Point mutations in a minibinder against a DUF2188 domain-containing protein

Target, a DUF2188 domain-containing protein: MPFYKVWYSNKSEPLEFSSASRVPDAQILERVFAHENLTADAASTLGQRIAANNLGPVRYTEDEGEPYTIE

Starting binder, 76 residues: VSDLSDLSPALREALLVAMREAQPERGFTDEELEEIFREDVRRGLFPSPEAMLAYYEREAREARRRARRRARRAAQ

Predicted complex (target, then binder):
Amino acid sequence: MPFYKVWYSNKSEPLEFSSASRVPDAQILERVFAHENLTADAASTLGQRIAANNLGPVRYTEDEGEPYTIE
Amino acid sequence: VSDLSDLSPALREALLVAMREAQPERGFTDEELEEIFREDVRRGLFPSPEAMLAYYEREAREARRRARRRARRAAQ
């Protein structure tokens, strides 16, 4: 059961969640949107969603591994 | 549509390729991609499978661009 930590908007405390299966960037960002009570234009790219909501930079780890960036 | 098996074979294959290539460093297996598809649908992330394909194809292109940039920097 993979475990995720997501840092966004230069916050020091990450959003944390576990998932039944591994999740891609789109689902990571959806969790951030849900946490912030934001809605996204389904036609926009992830980078556009991040910029429009001033969430950048968005970085995450899976099971405390090497960090990934959503751009 | 709630499962990759519900799609035409051509659409299913194109989608699996694009999803894998969008984040090649993550090393997703076919089983993991099927779970991701199901969860993307359940969460309503895309208005249609065609929109999902367009998204993942764009991400795959961006991933290739990033890989090319890394290769150029490593050669300097």

The site on the target includes a loop from Ser21 to Pro24, the following helix bearing Asp25 and Glu30, and the strand residues Tyr60, Glu62 and Tyr68. A further patch runs from Ala42 to Arg49. The binder meets these surfaces with its loops and its second and third helices. All structures and binding effects described here are predicted by computation, not measured in a laboratory. Each variant is made from, and compared with, the running best.

The first variant changes binder leucine 45 to glutamate, replacing a loop residue that rests against target Ala26, Gln27 and Glu30. Predicted binding is about the same, and the starting design remains the running best. The new carboxylate lies near the like charge of target Glu30, and hydrogen bonds to target Gln27 and Tyr60 disappear. New contacts elsewhere, including a salt bridge from binder Arg26 to target Asp25, may compensate.

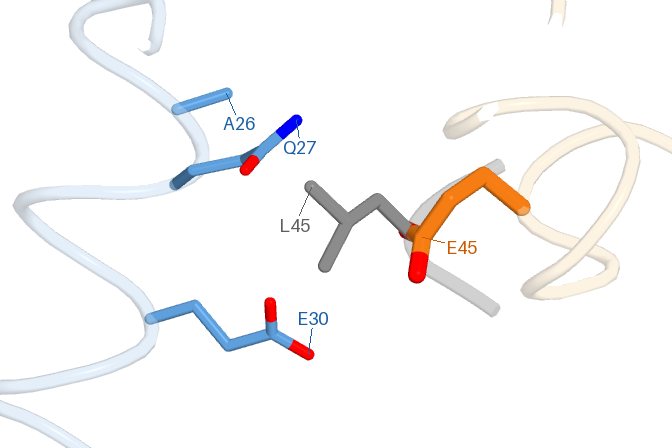
Leucine 45 to glutamate beside target Ala26, Gln27 and Glu30, with the old side chain gray, the new one orange and target residues blue. In every panel, a dashed line is a polar contact in that particular model; the discussion ignores those that don't recur across predictions.

Binder glutamate 62 to aspartate shortens a third-helix side chain that only grazes target Glu71. The calculation is indifferent, and the mutation is not kept. Aspartate makes no steady target contact, suggesting that the original one contributes little.

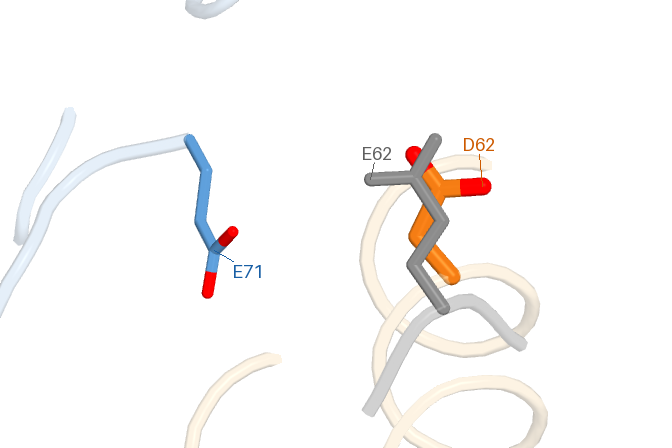
Binder glutamate 62 to aspartate, with target Glu71.

Glycine 27 to glutamate adds a side chain at a binder loop position in marginal contact with target Arg22. The result is a large predicted loss. The variant cannot be placed reliably on the target, even though an acid might seem to suit a nearby arginine. Glycine permits backbone angles that other residues resist, and the loop may need that freedom.

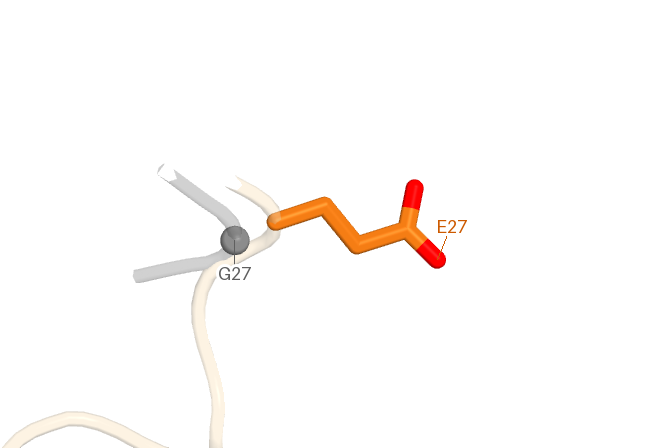
Glycine 27 to glutamate, overlaid on the earlier design's pose.

Next comes arginine 26 to leucine, in the same binder loop. The arginine forms a salt bridge with target Glu62, lies against target Tyr68, and hydrogen-bonds to target Tyr60 and the Val23 backbone. Its own backbone bonds to target Arg22, whose positive charge is close by. The mutation is strongly disfavored by the calculation. No dependable binding arrangement emerges, probably because leucine has neither the charge nor the side-chain donors for this network.

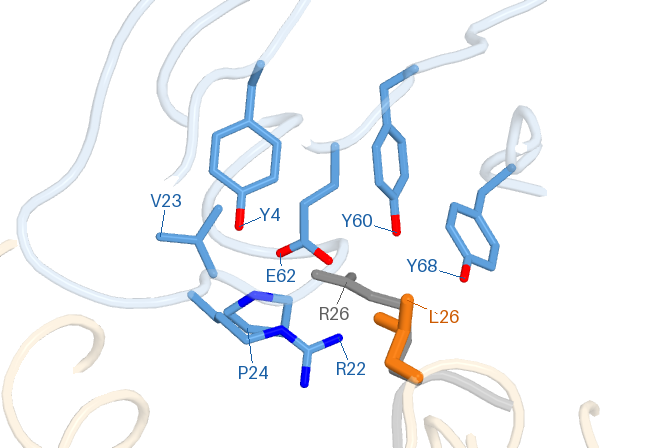
Arginine 26 to leucine, overlaid on the earlier pose among target Arg22, Val23, Tyr60, Glu62 and Tyr68.

Glutamate 25 to asparagine alters the neighboring binder loop residue, which leans on target Tyr68. Predicted binding is essentially unchanged, so glutamate stays. The shorter asparagine scarcely reaches the ring, and binder Gln23 loses its hydrogen bond to target Tyr60. New third-helix contacts with target Ala43, Leu46 and Glu71 may balance these losses.

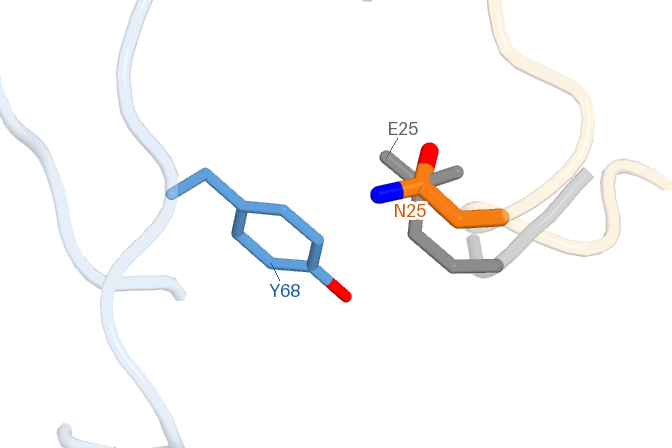
Glutamate 25 to asparagine, beside target Tyr68.

In the binder's third helix, tyrosine 56 to valine removes a ring that just brushes target Pro24. This variant is a much poorer predicted binder. Its position on the target is uncertain, which so slight a contact does not explain. The tyrosine may support the binder's own fold, a role ill suited to the smaller, beta-branched valine.

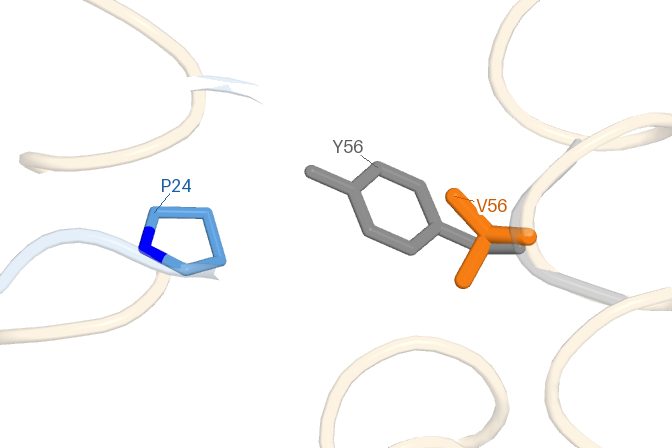
Tyrosine 56 to valine, superimposed on the earlier pose near target Pro24.

Binder arginine 26 to valine replaces the loop side chain that links target Val23, Tyr60, Glu62 and Tyr68. A large predicted loss follows. The complex has no well-defined arrangement, presumably because a short hydrocarbon can neither span the site nor satisfy its polar groups.

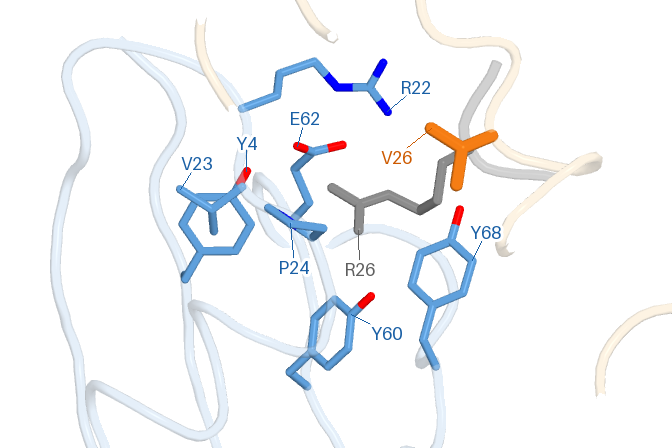
Arginine 26 to valine, set on the earlier pose with target Arg22, Val23, Tyr60, Glu62 and Tyr68.

Binder arginine 26 to phenylalanine puts an aromatic ring where the arginine meets target Tyr60, Tyr68 and Glu62. The calculation strongly disfavors it. No reliable placement is found, suggesting that bulk and a flat surface cannot substitute for charge and hydrogen bonding.

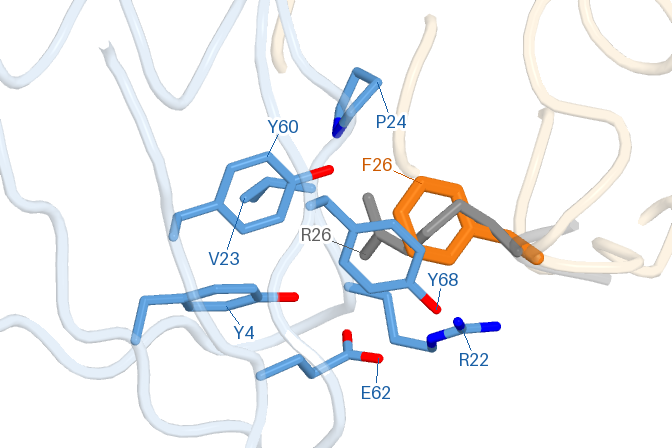
Arginine 26 to phenylalanine, overlaid on the earlier pose with target Arg22, Val23, Tyr60, Glu62 and Tyr68.

Tyrosine 55 to tryptophan enlarges a ring in the binder's third helix that sits against target Ala26 and Leu46. This is a predicted gain, and the variant becomes the running best. Tryptophan keeps both contacts, extends to target Ala43 and hydrogen-bonds to the backbone of target Ser44. Binder Glu59 gains a bond to the target Leu46 backbone and binder Arg66 reaches target Glu71, while binder Gln23 loses its bond to target Tyr60 and binder Leu45 eases away from target Glu30. The indole probably suits this patch because it pairs a broad nonpolar face with a donor for an exposed backbone carbonyl.

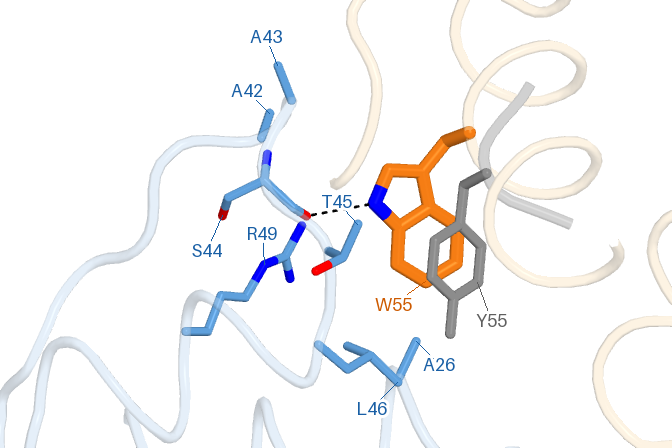
Tyrosine 55 to tryptophan, among target Ala26, Ala43, Ser44 and Leu46.

With Trp55 carried forward, phenylalanine 28 to leucine changes a binder loop residue nestled against target Arg22 and Pro24. The variant is a far poorer predicted binder. It cannot be positioned with confidence. Hydrophobicity alone seems insufficient here, perhaps because arginine and proline both pack well against an aromatic face.

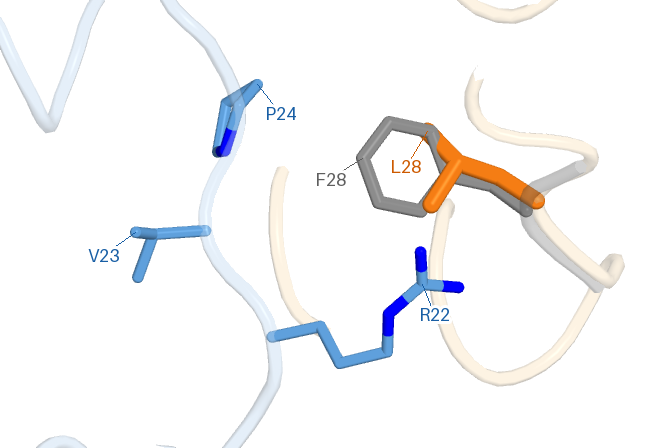
Phenylalanine 28 to leucine, superimposed on the earlier pose with target Arg22, Val23 and Pro24.

Binder arginine 58 to asparagine shortens a third-helix residue that touches target Thr45 and hydrogen-bonds to the backbone of target Ala43. There is no clear predicted change, and arginine is retained. Asparagine keeps only a faint contact with target Thr45, and binder Glu59 loses its bond to the target Leu46 backbone. These polar contacts appear dispensable.

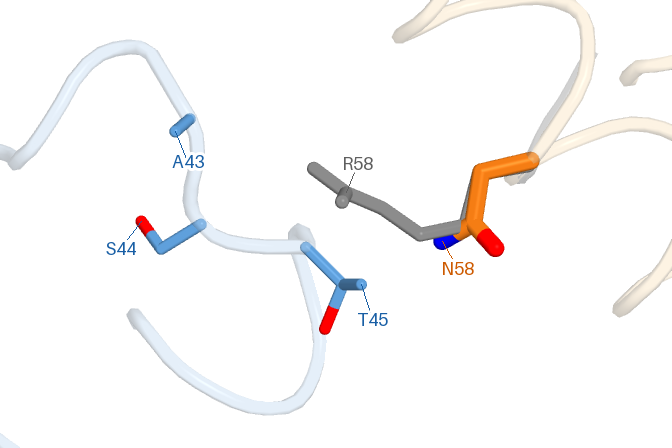
Arginine 58 to asparagine, with target Ala43, Ser44 and Thr45.

Glutamate 25 to threonine changes the binder loop residue lying on target Tyr68. The outcome is a predicted loss. Threonine hardly meets the ring, binder Gln23 loses a hydrogen bond to target Asp25, and binder Glu32 no longer packs against target Arg22, although binder Arg26 gains a salt bridge to target Asp25. Asparagine gives up the same ring contact without penalty in the starting design, so the cause may instead be threonine's branching, which could disturb the loop.

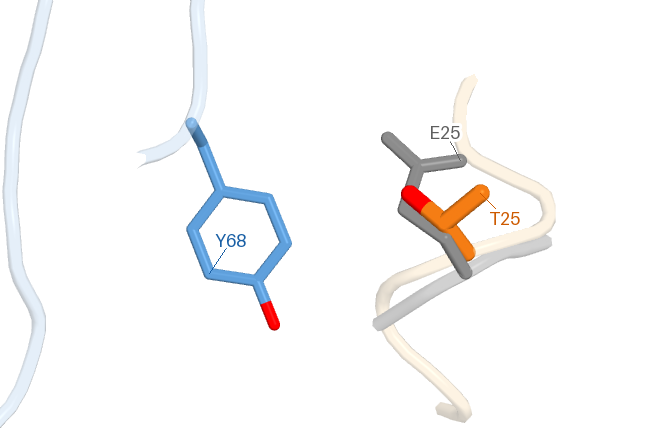
Glutamate 25 to threonine, beside target Tyr68.

In the binder's second helix, aspartate 40 to leucine replaces a hydrogen-bond partner of target Gln27. The calculation rates the two designs about equally, and aspartate stays. Leucine only skims target Pro24. Binder Phe28 and Glu39 lose their packing with target Pro24 and Gln27, respectively. Target Asp25 again trades a hydrogen bond from binder Gln23 for a salt bridge from binder Arg26, so that exchange alone is unlikely to explain the threonine result.

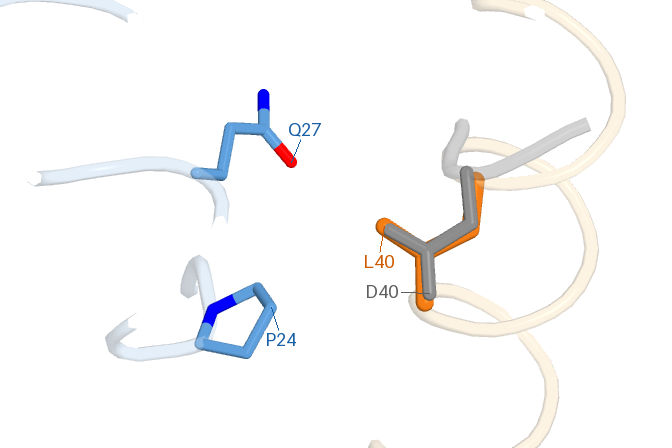
Aspartate 40 to leucine, with target Pro24 and Gln27.

Leucine 45 to arginine alters a binder loop residue that, in the running best, has only glancing contact with target Gln27, Glu30 and Ala42. The mutation is favored by the calculation and joins Trp55 in the new running best. Arginine forms a salt bridge with target Glu30, though it also approaches the like charge of target Arg49. Binder Glu39 and Asp40 lose their contacts with target Gln27, and binder Arg43 is no longer close to target Arg31. Charge pairing is the likely benefit, consistent with glutamate bringing no predicted gain at this position.

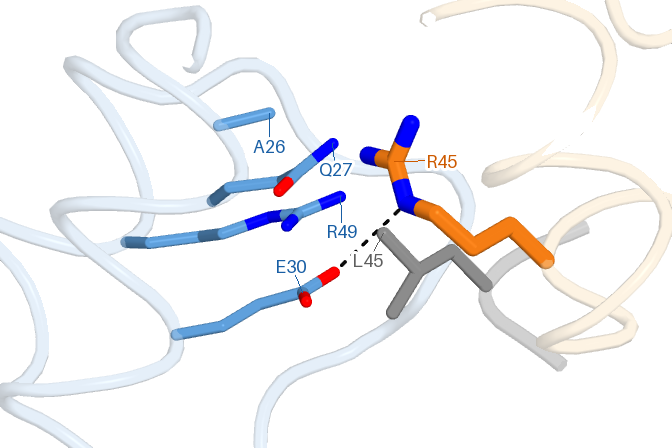
Leucine 45 to arginine, among target Ala26, Gln27, Glu30 and Arg49.

Binder glutamate 32 to arginine reverses the charge of a second-helix residue that lies along target Arg22 and forms a salt bridge with it. The predicted loss is large. No trustworthy model of the complex results, plausibly because an attraction has become a repulsion.

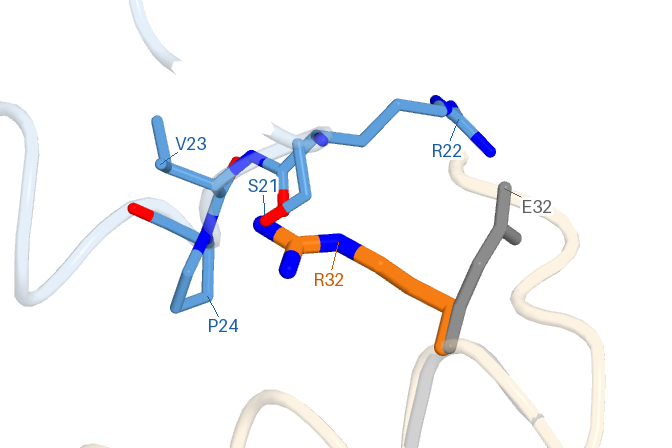
Glutamate 32 to arginine, overlaid on the earlier pose with target Ser21, Arg22, Val23 and Pro24.

Glycine 27 to lysine places a positive side chain at the binder loop position that lightly touches target Arg22. This is a much poorer predicted binder. Lysine likewise only grazes that arginine, while binder Gln23 loses a hydrogen bond to target Asp25 and binder Arg45 moves away from target Arg49. These small shifts do not account for the result. Since both charges are disfavored here, a backbone requirement for glycine is the likelier explanation.

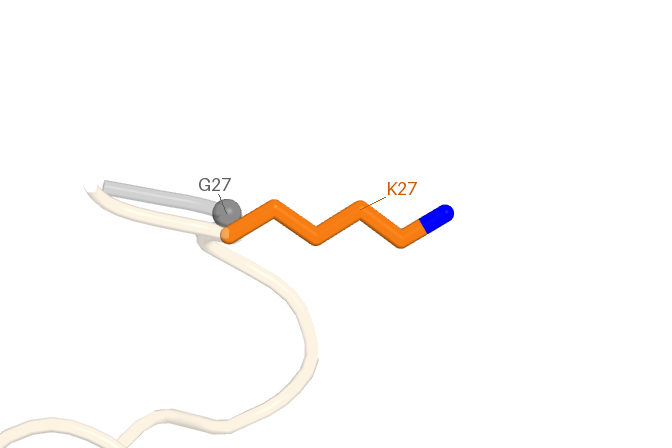
Close-up of binder glycine 27 to lysine.

Binder arginine 26 to tyrosine offers a ring with a hydroxyl in place of a side chain that now forms salt bridges with target Asp25 and Glu62, besides contacting target Val23, Tyr60 and Tyr68. The mutation is heavily disfavored by the calculation. Its binding arrangement is unresolved, as with leucine, valine and phenylalanine. The acidic surroundings probably call for arginine's long reach, positive charge and multiple donors.

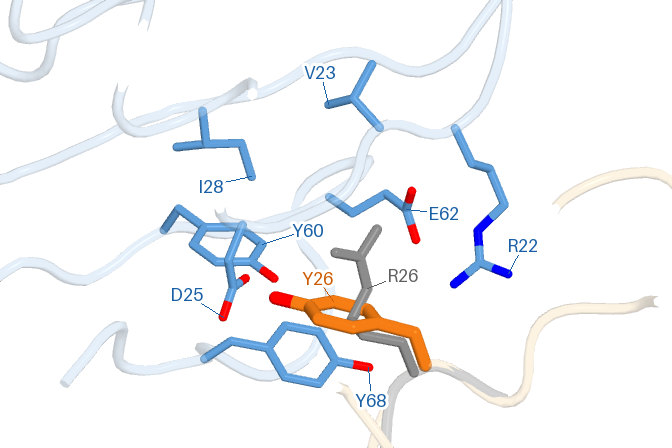
Arginine 26 to tyrosine, set on the earlier pose with target Arg22, Val23, Asp25, Tyr60, Glu62 and Tyr68.

The best design overall combines tyrosine 55 to tryptophan with leucine 45 to arginine. It is a far better predicted binder than the starting design, and its interface is modelled with confidence.

Final binder: VSDLSDLSPALREALLVAMREAQPERGFTDEELEEIFREDVRRGRFPSPEAMLAWYEREAREARRRARRRARRAAQ

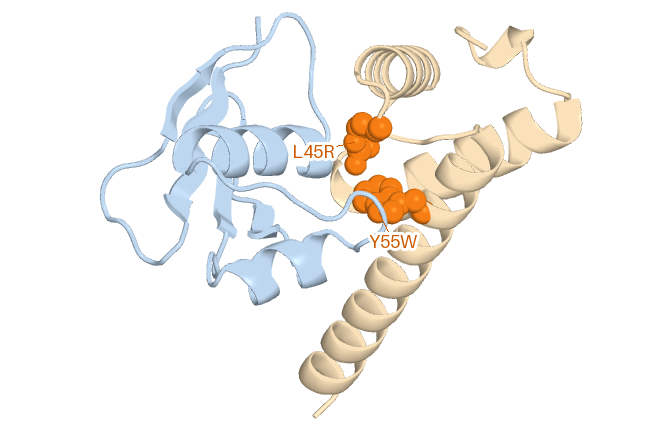
The final complex, with the target pale blue, the binder pale orange, and binder Arg45 and Trp55 as orange spheres.

Against this target, the predictions favor a binder with arginine at position 26, reaching target Asp25, Tyr60 and Glu62, followed by glycine at 27. They favor an aromatic ring at binder position 28 against target Arg22 and Pro24, and an acid at 32 to pair with that arginine. Tryptophan at binder position 55 suits the patch around target Ala43, Ser44 and Leu46, while arginine at 45 complements target Glu30. Binder positions 40, 58 and 62 each tolerate the one substitution tried. The changes to avoid in the binder are nonpolar or aromatic residues at 26, charged side chains at 27, leucine at 28, a positive charge at 32, valine in place of Tyr56 and, less severely, threonine at 25.